The target was a creatinase N-terminal domain-containing protein from a Dehalococcoidia bacterium.

Target sequence: MANRLERLRSQLAQSGLDAILISQGENRRYLSGFTGSAGFLLISHDRAILATDFRYVEQARAEAPDFEIVRMQGAPSEWFPTLVSDLDVQKLGFEG

Starting antibody Fv, numbered sequentially along each chain: VH: EVQLVESGGGLVKPGGSLKLSCTASGFTFSDYQMSWVRQTPEKRLEWVAFINSDGSDTYYPDTVKGRFTISRDNAENTLYLQMSSLKSEDTAIYYCARLSGDYLDYWGLGTTLTVSS VL: DIQMTQSPSSLSASLGGRVTITCKASQDIEKYLAWYQHKPGKGPRLLIHYTSNLQPGIPSRFSGSGSGRDYSFSISNLEPEDVATYYCLQYYAGLSFGAGTKLELK

Modelled complex:
Amino acid sequence: MANRLERLRSQLAQSGLDAILISQGENRRYLSGFTGSAGFLLISHDRAILATDFRYVEQARAEAPDFEIVRMQGAPSEWFPTLVSDLDVQKLGFEG
Amino acid sequence: EVQLVESGGGLVKPGGSLKLSCTASGFTFSDYQMSWVRQTPEKRLEWVAFINSDGSDTYYPDTVKGRFTISRDNAENTLYLQMSSLKSEDTAIYYCARLSGDYLDYWGLGTTLTVSS
Amino acid sequence: DIQMTQSPSSLSASLGGRVTITCKASQDIEKYLAWYQHKPGKGPRLLIHYTSNLQPGIPSRFSGSGSGRDYSFSISNLEPEDVATYYCLQYYAGLSFGAGTKLELK
Repeated sequence: MANRLERLRSQLAQSGLDAILISQGENRRYLSGFTGSAGFLLISHDRAILATDFRYVEQARAEAPDFEIVRMQGAPSEWFPTLVSDLDVQKLGFEG
Repeated sequence: EVQLVESGGGLVKPGGSLKLSCTASGFTFSDYQMSWVRQTPEKRLEWVAFINSDGSDTYYPDTVKGRFTISRDNAENTLYLQMSSLKSEDTAIYYCARLSGDYLDYWGLGTTLTVSS
Repeated sequence: DIQMTQSPSSLSASLGGRVTITCKASQDIEKYLAWYQHKPGKGPRLLIHYTSNLQPGIPSRFSGSGSGRDYSFSISNLEPEDVATYYCLQYYAGLSFGAGTKLELK
């Protein structure tokens, strides 16, 4: 897992991005080890965040020890802007 | 007004099966995630099942996993709980409950399951 | 699993009085806590979510507060319709209810 984050962060640097948002389940599992059905990864040069809901907070802590677990409160529009601002992200990438 | 009405409770022997229903009205059922919550004879409340709005994702605590199946029919505004391999500790009043995001905002009246020899 | 310790298990108070019920979580639940009123023959009724946010239609004599592991719920100016059992619910990680507090009037 840590090796995968290093490679991703190298790609962020080459692309001029501050962070990437990971929403697809296969990519989320590949990068974090988290097997739950709901959550987002937000990965910057020095932070790795997994946001999830009440079902998965404990599972995410166990499966994704390299990630900071954040509890989502409602829809992404309600919590995502604050999270991005706290990380000082100017250029955000997406998977695809 | 939001209404949730459970039905299908009854008396069942250990090892048996039963299917509960919950009919929803007063809101767009297909927009909401739903849960089943039960109240034991000791008056404790326990969450037992979750389903997302289109029915593609479900979740259960370990106490019922493998024995209970939550499902929904959005065309009929109906939530279901199929219970099998029933045990005496499954005796409870079962409530259908709606989620507002991630907390339970409306509950039904309950239907009683008794599991006894 | 997060355990919720609700106190007291029962209480008796005078009409017009004030009561306070507490819930303590086994870990920090970051204010993801709701309070419910439950009367026999009915489903639980949501009073407060996210520690202190009153649901529409709930009188302001109901209030909630707390942070971390420690949460409180109060009813002021007690009325006869407040006779019920009250439950807290943490929804931070899993869903866990307190054991309930049965409120009676003297």

All structures and effects described here are computed predictions, and none was measured in the laboratory.

Binding was modelled for light-chain A93S, which neither helped nor hurt. In CDR-L3, Ala93 lay against target Val57 and Glu58. Serine kept only the Val57 contact, and its hydroxyl formed no hydrogen bond to the target. The starting design remained the running best.

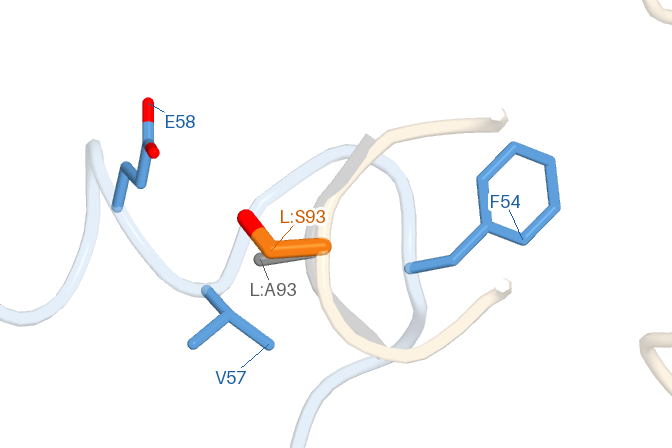
Light-chain A93S near target Phe54, Val57 and Glu58, with the old side chain in gray, the new one in orange and target residues in blue. Only one of the repeated predictions is pictured each time, with dashes for its possible hydrogen bonds; the text counts only contacts that most of the models share.

For the light-chain Y32W+Y92D variant, the interface was predicted to bind far worse. Tyr32 in CDR-L1 had touched target Arg71 and Gln73 and hydrogen-bonded to the Arg71 backbone. Tyr92 in CDR-L3 had rested against target Val57, Arg61 and Arg71, with hydrogen bonds to both arginines. The variant had no reliable placement on the target. Enlarging one ring and removing the other may have disrupted the fit around Arg71, but the two effects could not be separated.

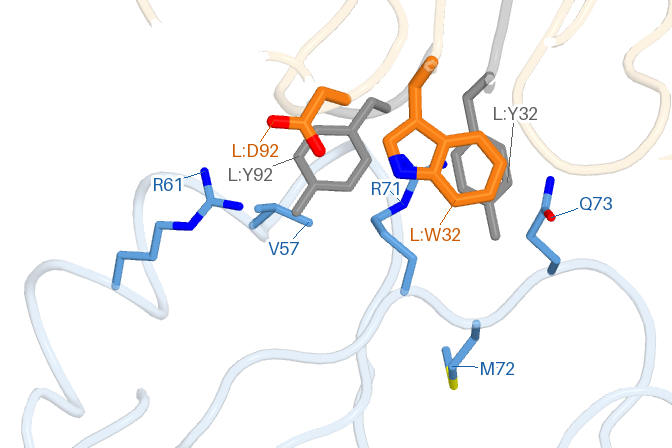
Light-chain Y32W+Y92D near target Val57, Arg61, Arg71 and Gln73.

Heavy-chain D102H was strongly unfavorable for predicted binding. Asp102 in CDR-H3 had lain against target Arg71 and formed a salt bridge with it, whereas the histidine variant gave no dependable binding geometry. Histidine is bulkier and mostly uncharged at neutral pH, so this single swap suggested that the charge pairing was important.

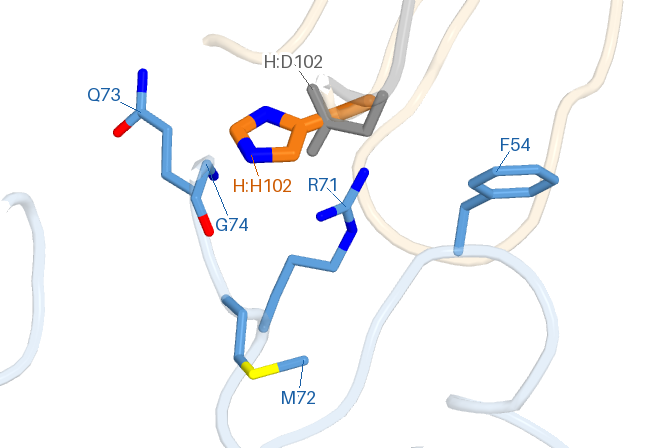
Heavy-chain D102H, superimposed on the earlier design's pose, near target Phe54, Arg71 and Gln73.

With heavy-chain D57Y+L99P, the binder was expected to hold the target far less tightly. Asp57 in CDR-H2 had formed a hydrogen bond to target Ser37 and a salt bridge to Arg55, while Leu99 in CDR-H3 had contacted target Phe54. The variant could not be positioned with confidence. Tyrosine lacks the negative charge and proline constrains the backbone, so either swap could have been responsible.

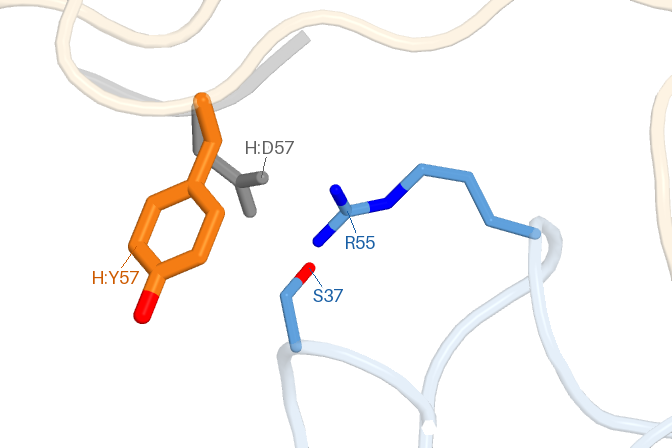
Heavy-chain D57Y, superimposed on the earlier design's pose, near target Ser37 and Arg55.

Heavy-chain Y59W seemed not to matter for computed binding. Tryptophan at this CDR-H2 position preserved the tyrosine's packing against target Arg55 and Tyr56 but lost its hydrogen bond to the Arg55 backbone. Elsewhere, heavy-chain Asp102 reached target Phe54, light-chain Tyr32 moved its hydrogen bond from target Arg71 to Gln73, and light-chain Tyr50 lost contact with Gln73. The larger ring was apparently tolerated without benefit, and the swap was not retained.

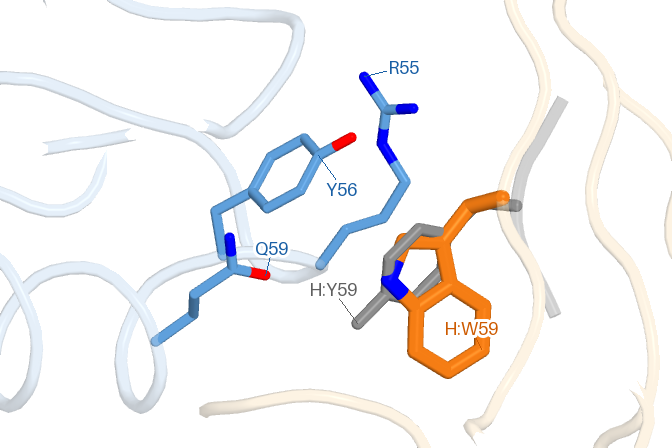
Heavy-chain Y59W near target Arg55, Tyr56 and Gln59.

Binding was modelled for heavy-chain D57Y + light-chain Q27G, which hurt it severely. The swaps removed the aspartate that engaged target Ser37 and Arg55 and the CDR-L1 glutamine that hydrogen-bonded to target Arg61. No reliable complex emerged. Both variants containing D57Y had thus fared poorly, consistent with a need for an acid beside Arg55, although each carried a second swap.

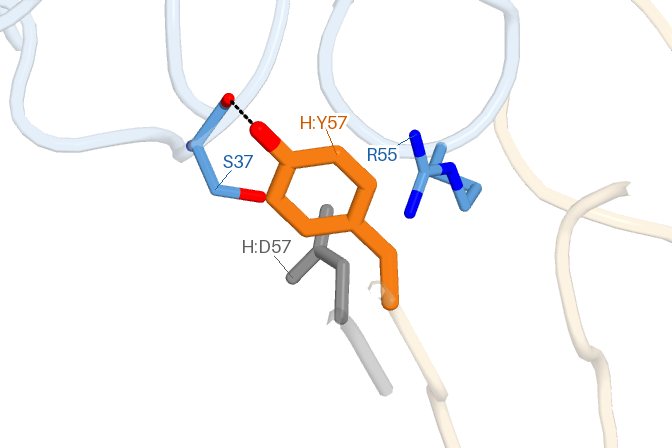
Heavy-chain D57Y near target Ser37 and Arg55.

For the heavy-chain Y59F variant, predicted binding was about the same. Phenylalanine maintained the contacts with target Arg55 and Tyr56 and, lacking a hydroxyl, gave up the hydrogen bond to the Arg55 backbone. Together with Y59W, this suggested that the hydrogen bond was dispensable when an aromatic ring remained. The running best kept its tyrosine.

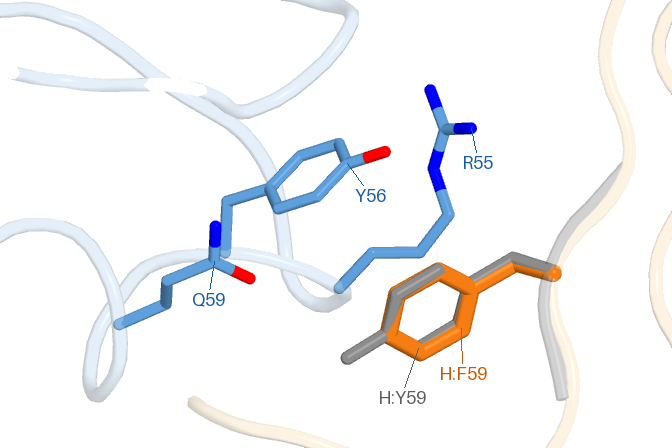
Heavy-chain Y59F near target Arg55, Tyr56 and Gln59.

Light-chain Y32K+Y92R was highly unfavorable for modelled binding. Both tyrosines flanking target Arg71 were replaced, and the binding geometry became too uncertain to assign contacts. Flexible, positively charged side chains would give up the rings' flat surfaces and could repel target Arg61 and Arg71, though neither swap was tested alone.

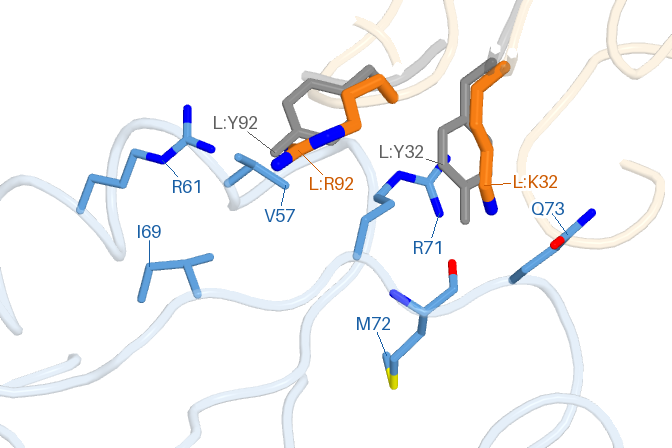
Light-chain Y32K+Y92R, superimposed on the earlier design's pose, near target Val57, Arg61, Arg71 and Gln73.

With heavy-chain Y32H+G101D, the binder was predicted to hold the target more tightly. Position 32 in CDR-H1 made no consistent target contact as either residue. In CDR-H3, Gly101 had likewise made none, but Asp101 hydrogen-bonded to the backbone of target Gly74, an interaction suited to a carboxylate.

Other contacts also shifted. Heavy-chain Trp47 reached target Arg55, heavy-chain Asp102 exchanged packing against Arg71 for Phe54 while keeping its salt bridge, and light-chain Gln27 hydrogen-bonded to target Glu58. Heavy-chain Tyr59 and light-chain Tyr32 lost their hydrogen bonds to the target backbone. The new Gly74 bond was a plausible contributor, but the gain could be assigned only to the pair. Both swaps were carried forward in the new running best.

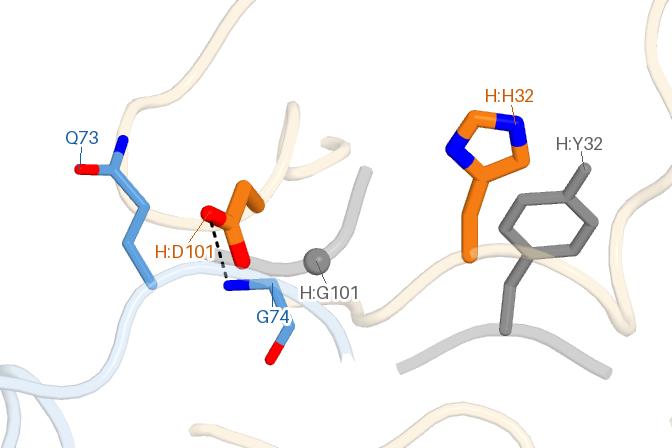
Heavy-chain Y32H+G101D, with target Gln73 and Gly74.

Heavy-chain F50E+D102W appeared to hurt predicted binding greatly. Phe50 in CDR-H2 had lain against target Phe54 and Arg55, and Asp102 had touched Phe54 and paired with Arg71. The variant found no dependable placement. It put a charge beside a hydrophobic ring and, like D102H, removed the acid facing Arg71, either of which might explain the loss.

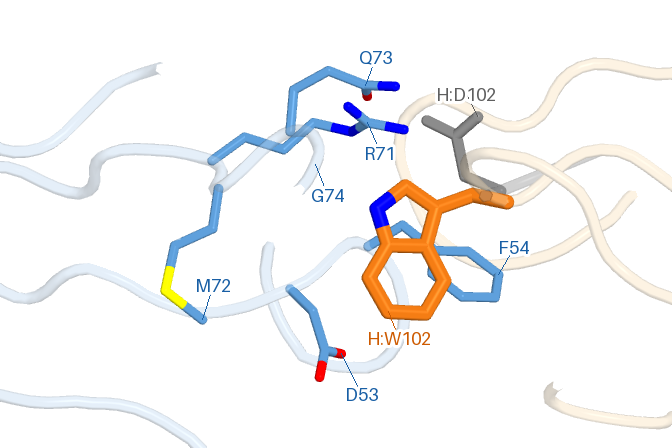
Heavy-chain D102W near target Phe54, Arg71 and Gln73.

Binding was computed for heavy-chain L99A + light-chain A93P, which weakened it sharply. Leu99 had contacted target Phe54, and Ala93 had contacted target Val57 and Glu58. The resulting complex was too uncertain to interpret. Alanine may have left a gap beside Phe54, or proline may have distorted CDR-L3, where the neighboring Gly94 formed a backbone hydrogen bond with that same target residue.

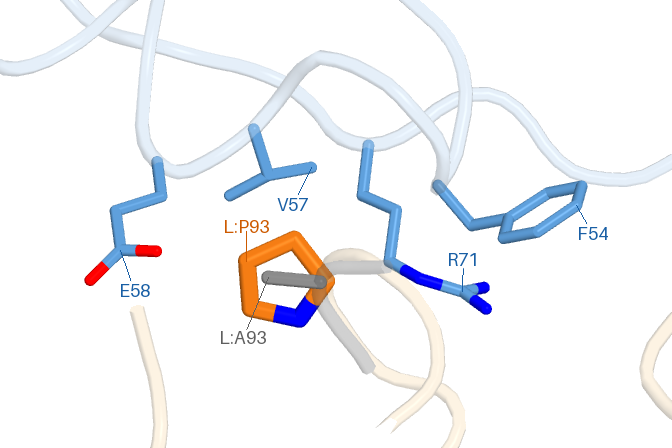
Light-chain A93P, superimposed on the earlier design's pose, near target Phe54, Val57 and Glu58.

For the light-chain Y92D variant, the modelled interface bound far worse. Aspartate kept the backbone hydrogen bond to target Arg71 and added a salt bridge with it. However, the tyrosine's packing against target Val57, Arg61 and Arg71 disappeared, as did its hydrogen bond to Arg61 and the bond from light-chain Gln27 to target Glu58. A new charge pair apparently could not replace the ring's broad contact, and this swap alone might have accounted for the earlier Y32W+Y92D result.

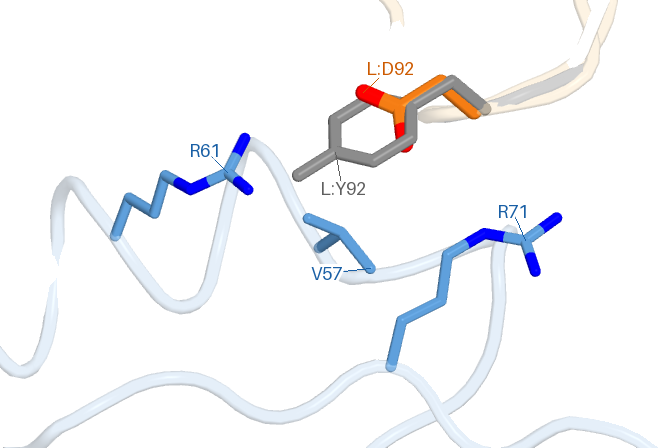
Light-chain Y92D near target Val57, Arg61 and Arg71.

Heavy-chain Y59V + light-chain G94R was unfavorable for predicted binding. Val59 still touched target Arg55 but no longer reached Tyr56. Arg94 kept the backbone hydrogen bond to target Phe54 and lay against Arg55, bringing like charges together. Heavy-chain Asp57 gained a hydrogen bond to target Tyr56, but heavy-chain Trp47 lost contact with Phe54 and Arg55, and light-chain Gln27 lost its bond to Glu58. Loss of the ring, crowding by the arginine or both could have caused the decline.

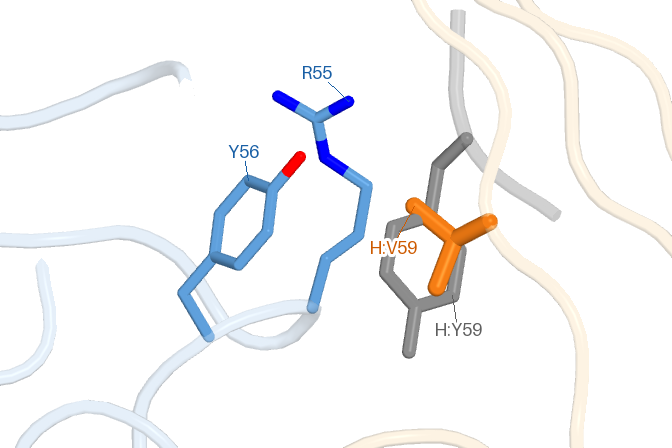
Heavy-chain Y59V near target Arg55 and Tyr56.

With heavy-chain T58A + light-chain Y91F, the binder was expected to bind less tightly. Thr58 in CDR-H2 had only grazed target Ser37 and Arg55, and alanine made no lasting contact. Phe91 in CDR-L3 preserved the backbone hydrogen bond to target Arg71. Heavy-chain Trp47 lost contact with target Phe54 and Arg55, and heavy-chain Phe50 with Arg55. The direct contacts changed too little to explain the result, which may have reflected an indirect loosening of the packing.

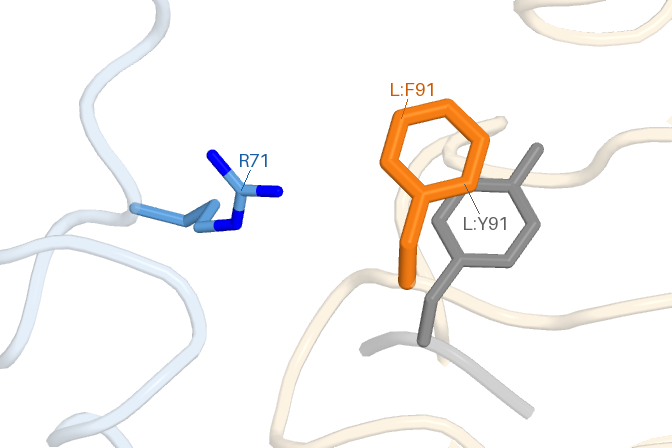
Light-chain Y91F near target Arg71.

Light-chain A93S, now added to heavy-chain Y32H+G101D, seemed to help predicted binding. Serine retained the alanine's contacts with target Val57 and Glu58 and added hydrogen bonds to their backbone. These bonds had not formed when the same swap was neutral in the starting design, suggesting that the heavy-chain swaps had subtly repositioned the interface within reach of the hydroxyl. This variant became the running best.

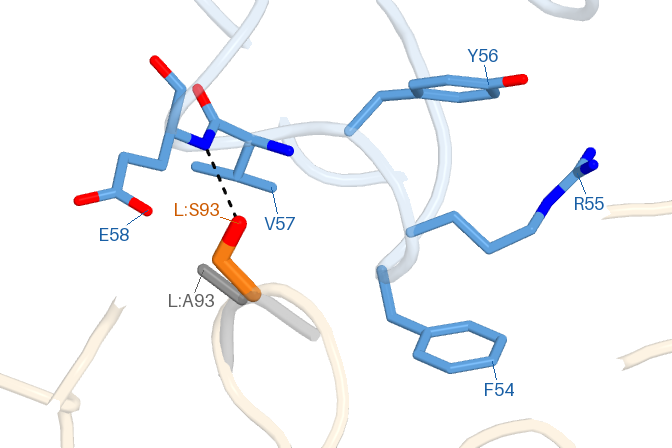
Light-chain A93S near target Phe54, Val57 and Glu58.

The best design overall combined heavy-chain Y32H+G101D with light-chain A93S. It had a confidently modelled interface and was predicted to bind far better than the starting design.

Final sequence: VH: EVQLVESGGGLVKPGGSLKLSCTASGFTFSDHQMSWVRQTPEKRLEWVAFINSDGSDTYYPDTVKGRFTISRDNAENTLYLQMSSLKSEDTAIYYCARLSDDYLDYWGLGTTLTVSS VL: DIQMTQSPSSLSASLGGRVTITCKASQDIEKYLAWYQHKPGKGPRLLIHYTSNLQPGIPSRFSGSGSGRDYSFSISNLEPEDVATYYCLQYYSGLSFGAGTKLELK

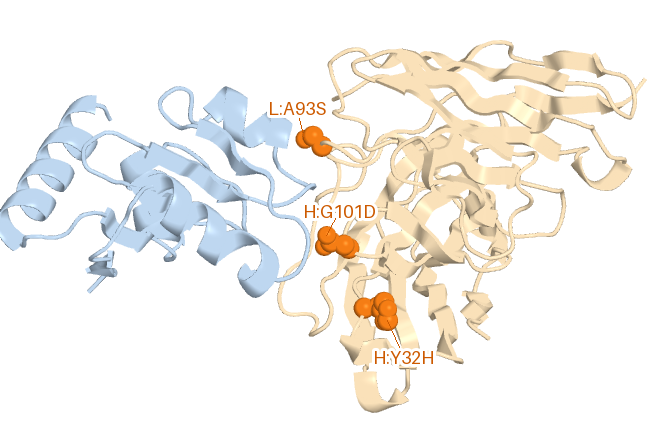
The final complex, with the target in pale blue, the binder in pale orange and side chains that differ from the start as orange spheres.

Overall, the predictions favored a binder that combined acids facing the target's arginines with broad aromatic packing. The clearest preferences, each isolated by a single swap, were heavy-chain Asp102 paired with target Arg71 and light-chain Tyr92 spanning target Val57, Arg61 and Arg71. Paired swaps gave less direct support for heavy-chain Asp57 beside target Arg55, hydrophobic heavy-chain Phe50 and Leu99 around target Phe54, and light-chain Tyr32 beside target Arg71 and Gln73. Heavy-chain position 59 accepted any of the three aromatic residues tested.

The gains coincided with short polar side chains reaching the target backbone: heavy-chain Asp101, introduced with His32, at Gly74, and then light-chain Ser93 at Val57 and Glu58. The predictions disfavored removing the salt-bridging acids or trading the Tyr92 ring for a charge. Variants that placed positive charges near the target's arginines or prolines in the contacting loops also fared poorly, although those swaps were never tested alone.